User: Here are a nucleotidyltransferase domain-containing protein from Limnothrix and a nanobody meant to bind it. What is this target, and where does the nanobody sit on it?
Target sequence: MPTQPISGNTSPIAAPIPAALTPLLRTLKSQLQTLWGDRLVHLILFGSRARGDAQPNSDIDVAIVLKNFCDLGAELQLVGQPICNLCLQYDVVISPVFLDESFFLQNNGMLMRNIRKEGVVV
Starting nanobody: QVQLVESGGGVVQTGDSLMLSCTVSGHTFSNFAMGWFRQTPRKQREFVAAISDDGGSTIYGNSVKGRFTVSRDNAKNMVYLRMNSLKPEDTAVYFCAVELRDELSPDLEPIPLYWGQGTQVTVSS

A model of the two together, with the target as the first chain:
């Protein structure tokens, strides 16, 4: 829900984020915004948690869309501690996938199609 | 970078028609559904209309159904909103948006990824 127009960025929509995941995902979003600022384009929940058919021990699949993403190792160094802390705090497994914004917008592979069919923007 | 530019707004009279356009640049426009939203100073954003990636499906907000028509031209990376029988209640800043989901359902809330700057529509009594 935007309160004013912005280019290349969107406001989170509370529904349809699963209610049980809302505290976790909002905390994750805030931490990622601190790490990357305007480089963070989207945080998208996908997979069984977004579809609503997750088992209790299912991973929490998130797509992290970044501007100018080219070095997975560098980004994992930055995000490793925040994600690890959340996994321990909430007793869950968070499985991130990193995507360059241009790749996210242009690619039509199966992962991208699944994100566009079932994804939920955090 | 994704850029959306809305145009075609203006001041019109009750009962008039107006066509809004939105140009989407820099990306594969045809991969995404597109939406129109509007905002007034008093209210939060209101969903107006959405159109699927191939143009085969459309959905409309209850307040505009029957009066507004959304369409798209994927060859030109443009989406349009034709607004007929305008009322003072339609006065708002209108935004187009790239939607995350490529399928539309009346039961699912739209999920906008990117927004334009908006274009003002003012409908006088």
């Amino acid at each position: 829900m935007p309160t004013q127009p912005i280019s290349g960025n969107t406001s989170p929509i509370a529904a349809p984020i699963p209610a049980a995941l809302t505290p976790l995902l909002r905390t994750l979003k805030s931490q990622l915004q601190t790490l990357w600022g305007d480089r963070l384009v989207h945080l998208i929940l996908f997979g069984s948690r977004a579809r609503g058919d997750a088992q209790p021990n299912s991973d929490i699949d998130v797509a992290i869309v970044l501007k100018n993403f080219c070095d997975l190792g560098a980004e994992l160094q930055l995000v490793g501690q925040p994600i690890c802390n959340l996994c321990l705090q909430y007793d869950v497994v968070i499985s991130p996938v990193f995507l360059d914004e241009s790749f996210f917008l242009q690619n039509n592979g199966m992962l991208m199609r699944n994100i566009r069919k079932e994804g939920v923007v955090v | 970078q994704v850029q959306l530019v809305e145009s075609g707004g203006g001041v019109v009279q009750t009962g008039d028609s107006l066509m809004l356009s939105c140009t989407v640049s820099g990306h594969t426009f045809s991969n995404f559904a597109m939406g129109w939203f509007r905002q007034t100073p008093r209210k939060q954003r209101e969903f107006v209309a959405a159109i699927s990636d191939d143009g085969g499906s459309t959905i409309y907000g209850n307040s505009v159904k029957g009066r507004f028509t959304v369409s798209r031209d994927n060859a030109k990376n443009m989406v349009y909103l034709r607004m007929n029988s305008l009322k003072p209640e339609d006065t708002a800043v209108y935004f187009c948006a790239v939607e995350l989901r490529d399928e539309l359902s009346p039961d699912l809330e739209p999920i906008p990824l990117y927004w334009g700057q908006g274009t003002q529509v003012t409908v006088s009594s």

Expert: It belongs to a family of proteins that typically transfer nucleotides onto other molecules, and the sequence may be one domain of a longer chain. Everything said here about structure or binding is computed, from modelled complexes and how well their interfaces score; nothing is measured. Numbering simply runs along each chain.

In the starting model, the site is largely greasy with polar edges. The target offers Phe104 and Leu105 on a helix, Val41, His42 and Ile44 on strands, and Arg116 near its C-terminal tail. The nanobody meets them mostly with its first and third binding loops, CDR1 and CDR3. This starting design is the first template; a replacement is carried forward only if its design is predicted to bind better.

User: Is binding impaired by L113Y, late in CDR3?

Expert: Yes, it is predicted to be badly impaired, so the template stays as it is. The binder's Leu113 packs against the target's His42 and Phe104. With Tyr113, the model no longer settles on a reliable placement, so there are no new contacts to compare. Tyrosine is larger than leucine and carries a polar hydroxyl, which may suit this greasy spot poorly.

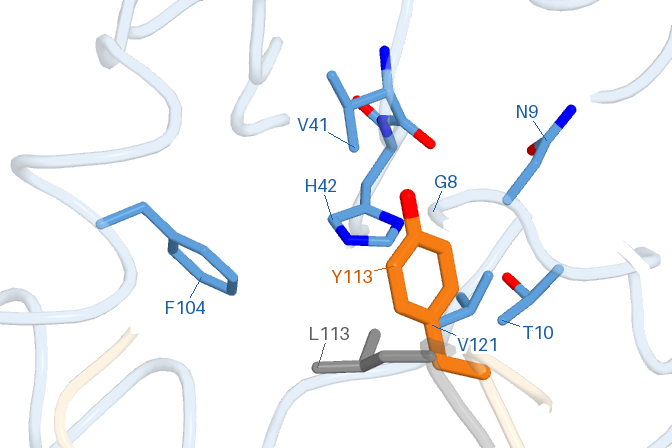
Close-up of L113Y laid onto the earlier design's pose, with the old side chain in gray, the new one in orange and target residues, including His42 and Phe104, in blue. The close-ups each come from a single predicted structure, whose polar contacts are dashed; a bond that most other predictions lack is treated as absent in the text.

User: True or false: the design with L100M and L113I, both in CDR3, would outperform the template in binding the target.

Expert: False; it is predicted to underperform by a wide margin, and neither replacement is kept. Leu100 packs on the target's Ile44, Arg116 and Gly119, while Leu113 covers His42 and Phe104. Both new side chains are still greasy, yet the modelled complex becomes unreliable. Methionine is more flexible than leucine, which may weaken the packing, but the pair cannot show which replacement does the harm.

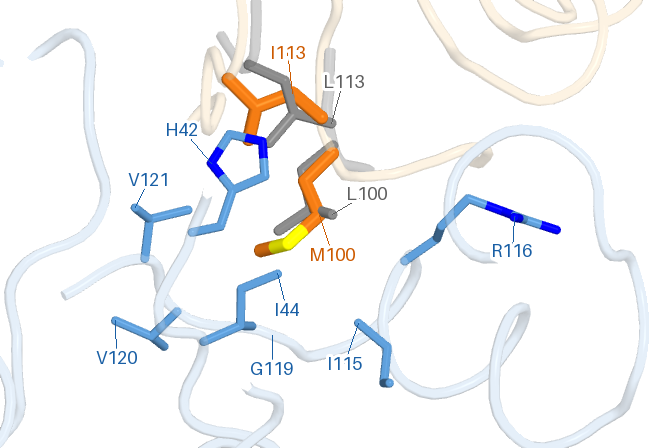
Close-up of L100M and L113I, with the target's His42, Ile44, Arg116 and Gly119 among the residues drawn.

User: Any binding penalty from F32M in CDR1?

Expert: Yes, a large one is predicted, and the template keeps Phe32. That ring packs on the target's Leu105 and Arg116. Met32 is also hydrophobic, but the model finds no dependable position for the binder carrying it. Since this is the only replacement, the loss belongs to it; the likely reason is that methionine lacks the flat aromatic face.

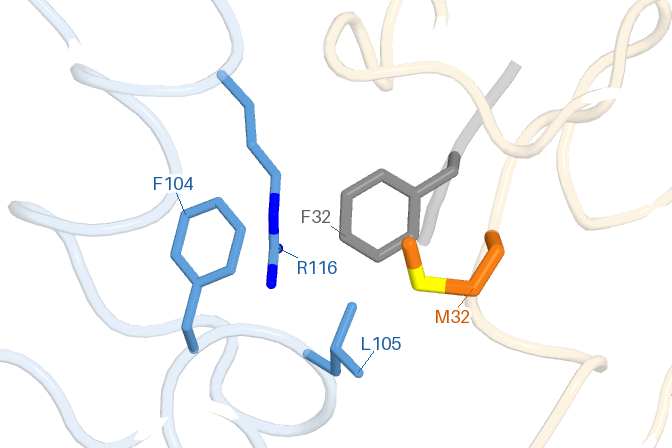
Close-up of F32M, with the target's Phe104, Leu105 and Arg116.

User: Would P110M and Y114F, both in CDR3, leave the binder binding the target any differently from the template?

Expert: Yes, much more weakly, by prediction, and both are dropped. Pro110 makes only marginal contact with the target's Ile13. Tyr114 does far more: it packs on Val41, His42 and Leu105 and hydrogen-bonds to His42 and Glu101. Phe114 would keep the ring but not the hydroxyl, so lost hydrogen bonding is a plausible cause. The new complex is not modelled with confidence, though, and a share of the blame could lie with P110M.

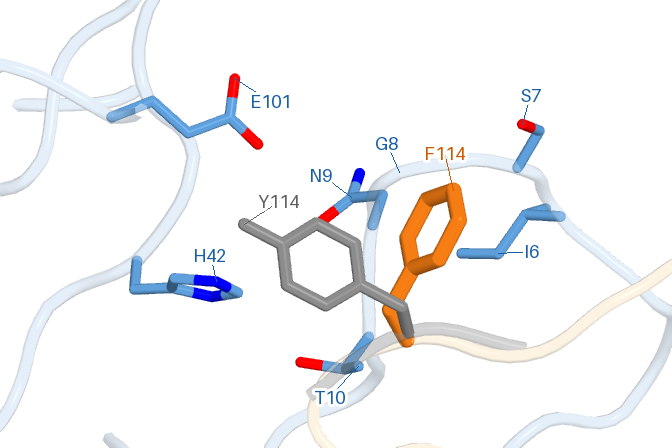
Close-up of Y114F laid onto the earlier design's pose, with the target's His42 and Glu101 among the residues drawn.

User: What is the expected binding outcome of L100V with D102N, again in CDR3?

Expert: Probably much diminished binding, so the template is unchanged. Leu100 fills space against the target's Ile44, Arg116 and Gly119, and Asp102 shares a backbone-to-backbone hydrogen bond with Arg116. No trustworthy arrangement emerges for the new pair. Valine is shorter than leucine and asparagine has no negative charge; either change might matter, and the two are not separated.

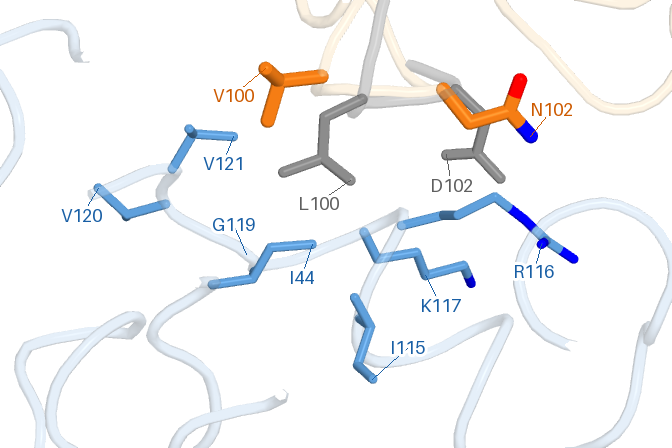
Close-up of L100V and D102N laid onto the earlier design's pose, with the target's Ile44, Arg116, Lys117 and Gly119 among the residues drawn.

User: Is binding impaired by D102Y together with Y114L?

Expert: Yes, severely, according to the prediction, and neither is carried forward. In the template, Asp102 has its backbone link to the target's Arg116, and Tyr114 contacts Val41, His42, Leu105 and Glu101. The replacement complex has no well-defined geometry. Leu114 would have neither ring nor hydroxyl, a likely handicap here, although D102Y may contribute as well.

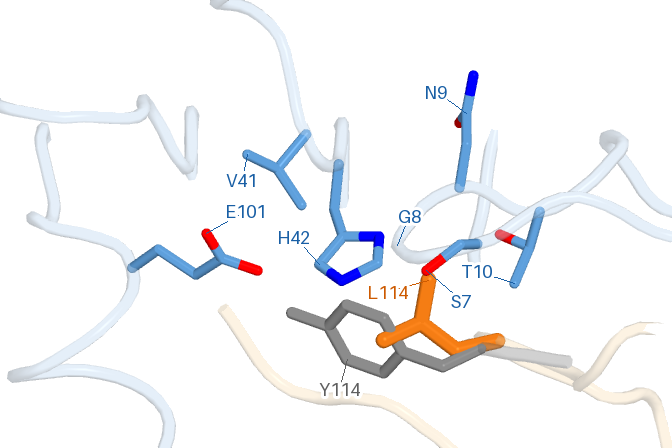
Close-up of Y114L laid onto the earlier design's pose, with the target's Val41, His42 and Glu101 among the residues drawn.

User: True or false: the design with A33P in CDR1 and E99D in CDR3 would outperform the template in binding the target.

Expert: False; it is predicted to underperform heavily, and the template stands. Neither Ala33 nor Glu99 has a lasting contact with the target, so the contacts do not explain the result. The model also fails to place the new design reliably. Proline restricts the backbone, so A33P might disturb CDR1 from within, but that remains a guess while E99D is present too.

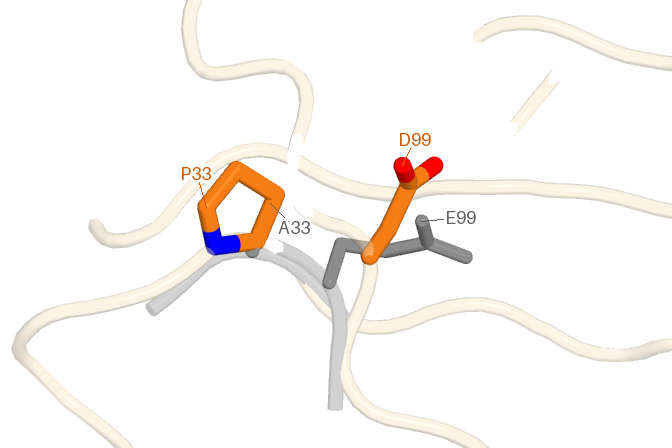
Close-up of A33P and E99D laid onto the earlier design's pose, with no target residue near enough to be drawn.

User: Any binding penalty from D53W in CDR2 with P112V in CDR3?

Expert: None; a gain is predicted, and both replacements enter the template. The direct contacts do not account for it. Residue 53 has no steady contact before or after, and Val112 gives up the packing that Pro112 had on the target's Ile13. Instead, the whole binder shifts: His27 now packs on Ser102 and Phe29 on Leu105, while Val2 leaves Leu105. Which replacement prompts the shift is unknown.

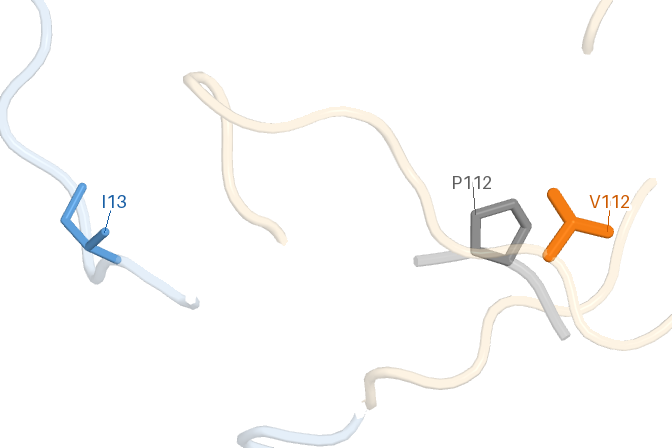
Close-up of P112V, with the target's Ile13.

User: Would L108Y and L113I, both in CDR3, leave the binder binding the target any differently from the new template?

Expert: Yes, more strongly, by prediction, so both are carried forward. Tyr108 loses the contact that Leu108 had with the target's Ala14. Ile113 keeps the packing on His42 and Phe104, as might be expected from a greasy side chain of the same size as leucine. The pose shifts again, and the binder's Phe32 now reaches Phe104 too. L113I also appeared in the failed pair with L100M, so its effect may depend on its partners; here the credit is shared.

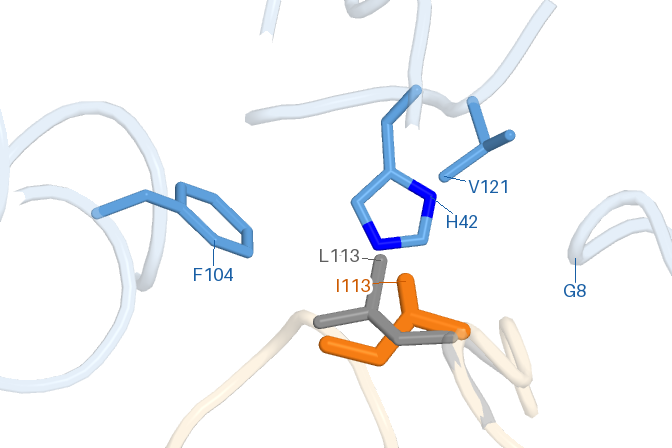
Close-up of L113I, the old binder laid onto the new pose, with the target's His42 and Phe104 among the residues drawn.

User: What is the expected binding outcome of L100F?

Expert: Probably far weaker binding, so Leu100 remains. This is surprising from the contacts alone. Leu100 now packs on the target's Ile44, Phe104, Gly119 and Val120; Phe100 keeps the first three and exchanges Val120 for Ile115 and Val121. The one listed loss is Tyr114's packing on His42. Perhaps the bulkier ring fits less comfortably, but the contact list does not settle it.

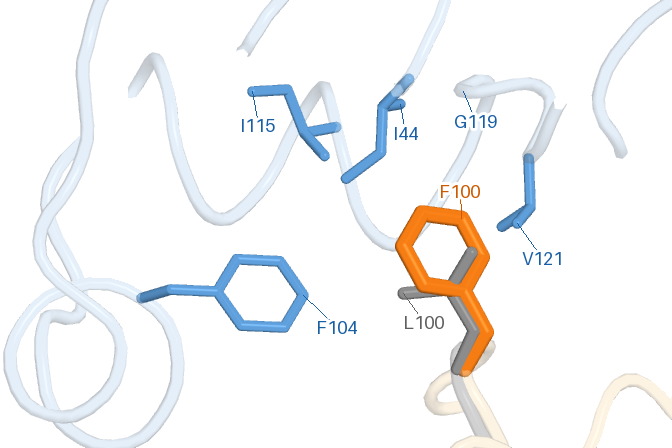
Close-up of L100F, the old binder laid onto the new pose, with the target's Ile44, Phe104, Ile115, Gly119 and Val121.

User: Is binding impaired by T28H in CDR1 with R101N in CDR3?

Expert: Yes, a large loss is predicted, and both are left out. Position 28 only grazes the target's Leu105 and Gln106 with either residue. Arg101 packs on Arg116, Lys117 and Glu118, and its side chain hydrogen-bonds to the backbone of Gly119. Asn101 has just a backbone-to-backbone hydrogen bond with Arg116. Being shorter and uncharged, asparagine probably cannot replace arginine beside Glu118, though T28H is not cleared.

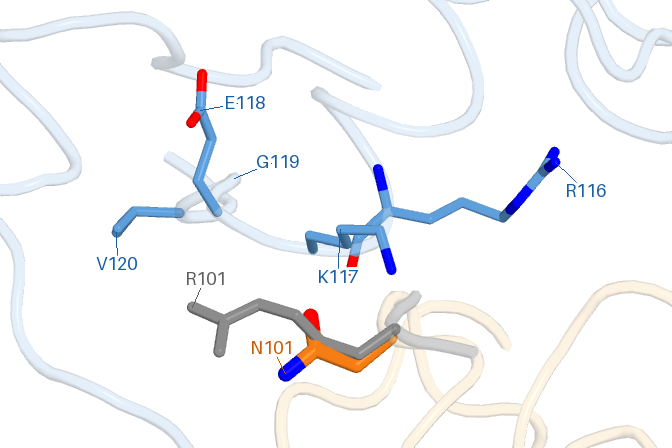
Close-up of R101N, with the target's Arg116, Lys117, Glu118, Gly119 and Val120.

User: True or false: the design with D102V and V112L would outperform the template in binding the target.

Expert: False; it is predicted to fall far short, and the template keeps Asp102 and Val112. In the current template, Asp102 forms a salt bridge with the target's Lys117 as well as its backbone bond to Arg116. Val102 merely brushes Arg116. Leu112 does gain packing on Pro12 and Ile13, but the binder moves, and contacts from Phe29 and Asn31 disappear. Losing the negative charge is a reasonable suspect, not a proven one.

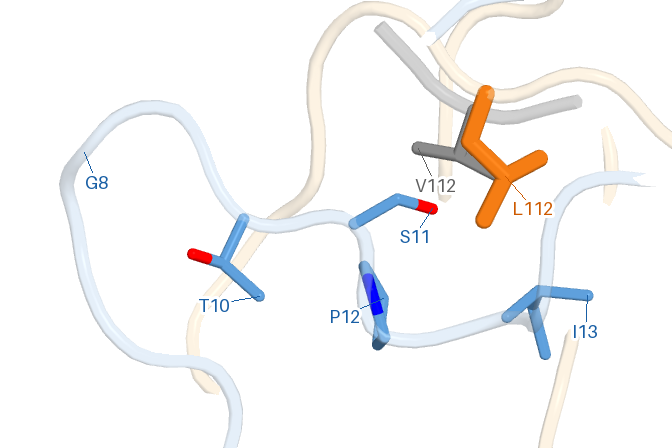
Close-up of V112L, with the target's Pro12 and Ile13 among the residues drawn.

User: Any binding penalty from D102Y with Y114H?

Expert: Yes, a heavy one is predicted, and neither is adopted. Asp102 would lose its charge pairing with the target's Lys117, and Tyr114 its place against Val41, His42, Leu105 and Glu101. The model offers no secure view of what replaces them. Histidine is polar and aromatic but smaller than tyrosine, so it may not fill the same space; the two effects remain tangled.

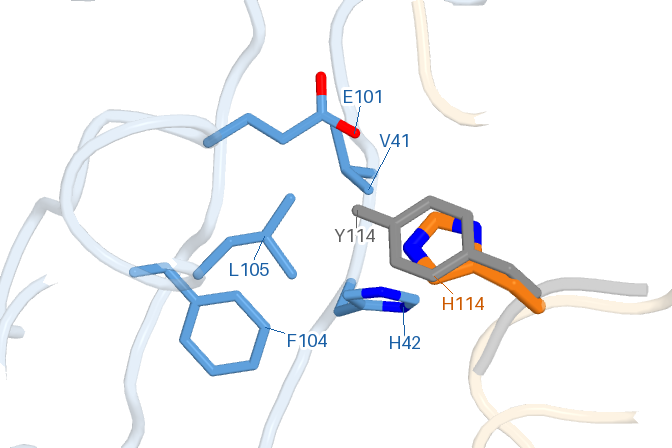
Close-up of Y114H, with the target's Val41, His42, Glu101, Phe104 and Leu105.

User: Would F32D and D102Q leave the binder binding the target any differently from the template?

Expert: Yes, much more weakly, by prediction, so Phe32 and Asp102 stay. Phe32 packs on the target's Phe104, Leu105 and Arg116, and Asp102 holds Lys117. The altered complex cannot be modelled dependably. Asp32 would put a charge where a greasy ring sat, and Gln102 would remove a charge that has a partner. Either could hurt; the design does not say which dominates.

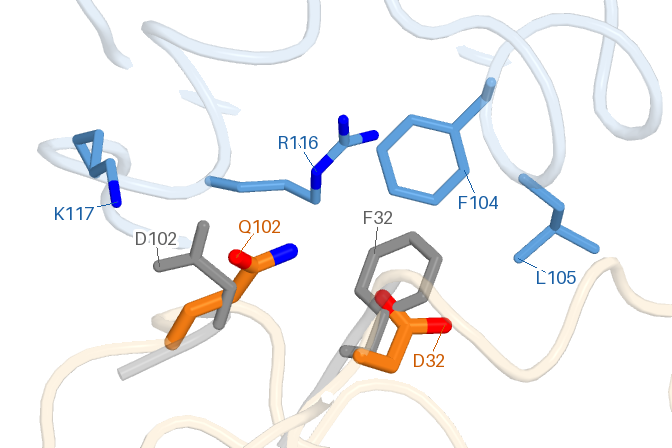
Close-up of F32D and D102Q laid onto the earlier design's pose, with the target's Phe104, Leu105, Arg116 and Lys117.

User: What is the expected binding outcome of N31Y in CDR1?

Expert: Probably improved binding, and Tyr31 joins the template. Asn31 hydrogen-bonds to the target's Asn108 and to the backbone of Leu105, and packs on Arg116. Tyr31 gives up those hydrogen bonds but packs on Gln106, Asn108 and Arg116, and its backbone hydrogen-bonds to Arg116. Nearby, the binder's Thr28 also comes to rest on Gln106. The larger aromatic surface probably outweighs the lost polar contacts, and as a lone replacement, N31Y earns the predicted gain.

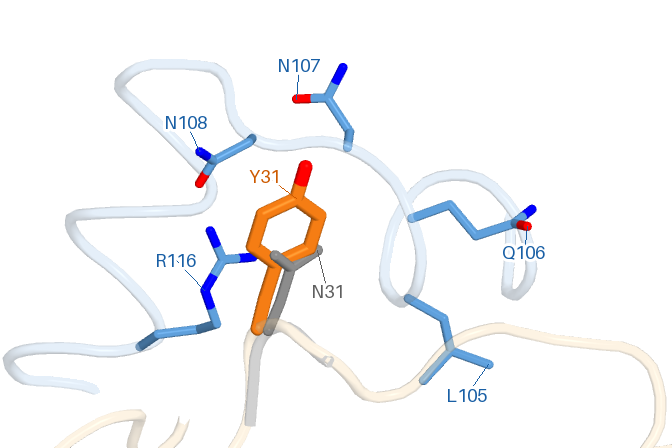
Close-up of N31Y, with the target's Leu105, Gln106, Asn107, Asn108 and Arg116.

User: Which design is the overall best, then?

Expert: The one ending with N31Y. It combines D53W, P112V, L108Y, L113I and N31Y, and is predicted to bind far better than the starting nanobody, with a confidently modelled interface.
Final nanobody: QVQLVESGGGVVQTGDSLMLSCTVSGHTFSYFAMGWFRQTPRKQREFVAAISWDGGSTIYGNSVKGRFTVSRDNAKNMVYLRMNSLKPEDTAVYFCAVELRDELSPDYEPIVIYWGQGTQVTVSS

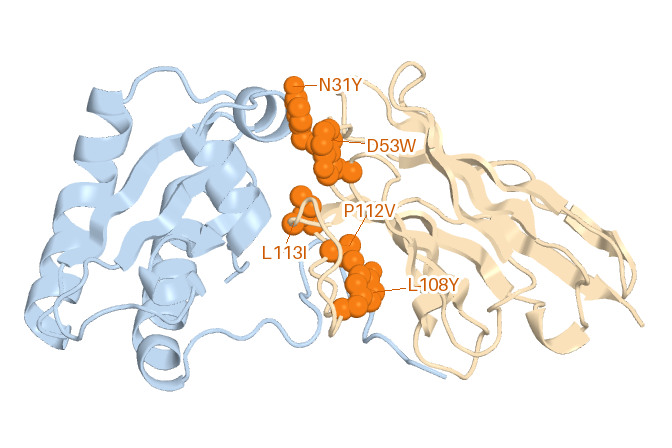
The whole final complex, target in pale blue and binder in pale orange, with side chains that differ from the start shown as orange spheres.

User: So what does this target want from a binder?

Expert: The predictions favor a greasy, aromatic core with a few well-placed polar groups. In CDR1, position 32 wants phenylalanine against Phe104, Leu105 and Arg116: methionine alone fails, and aspartate fails alongside D102Q. Position 31 favors tyrosine, the clearest single gain.

In CDR3, position 100 favors leucine. Phenylalanine fails there alone, and methionine and valine fail in pairs. Position 113 wants a compact greasy residue facing His42 and Phe104; isoleucine serves in the best design, whereas tyrosine fails in the starting one. Tyrosine at 114 supplies both a ring and hydrogen bonds to His42 and Glu101. Phenylalanine, leucine and histidine all do badly there, though always with a second replacement.

Charge matters toward the target's tail. Aspartate at 102 can pair with Lys117, and arginine at 101 reaches Glu118 and Gly119. Every design that replaces either is predicted to be much weaker, but each carries another replacement, so the evidence is suggestive.

Best avoided, then, are swaps that remove those charges, trade away the ring at 32 or the tyrosine at 114, or resize the side chain at 100. The pair A33P and E99D is also disfavored, for reasons the contacts do not reveal. The gains that came with D53W, P112V and L108Y are likewise unexplained by direct contact, so they are better treated as parts of this design than as general rules.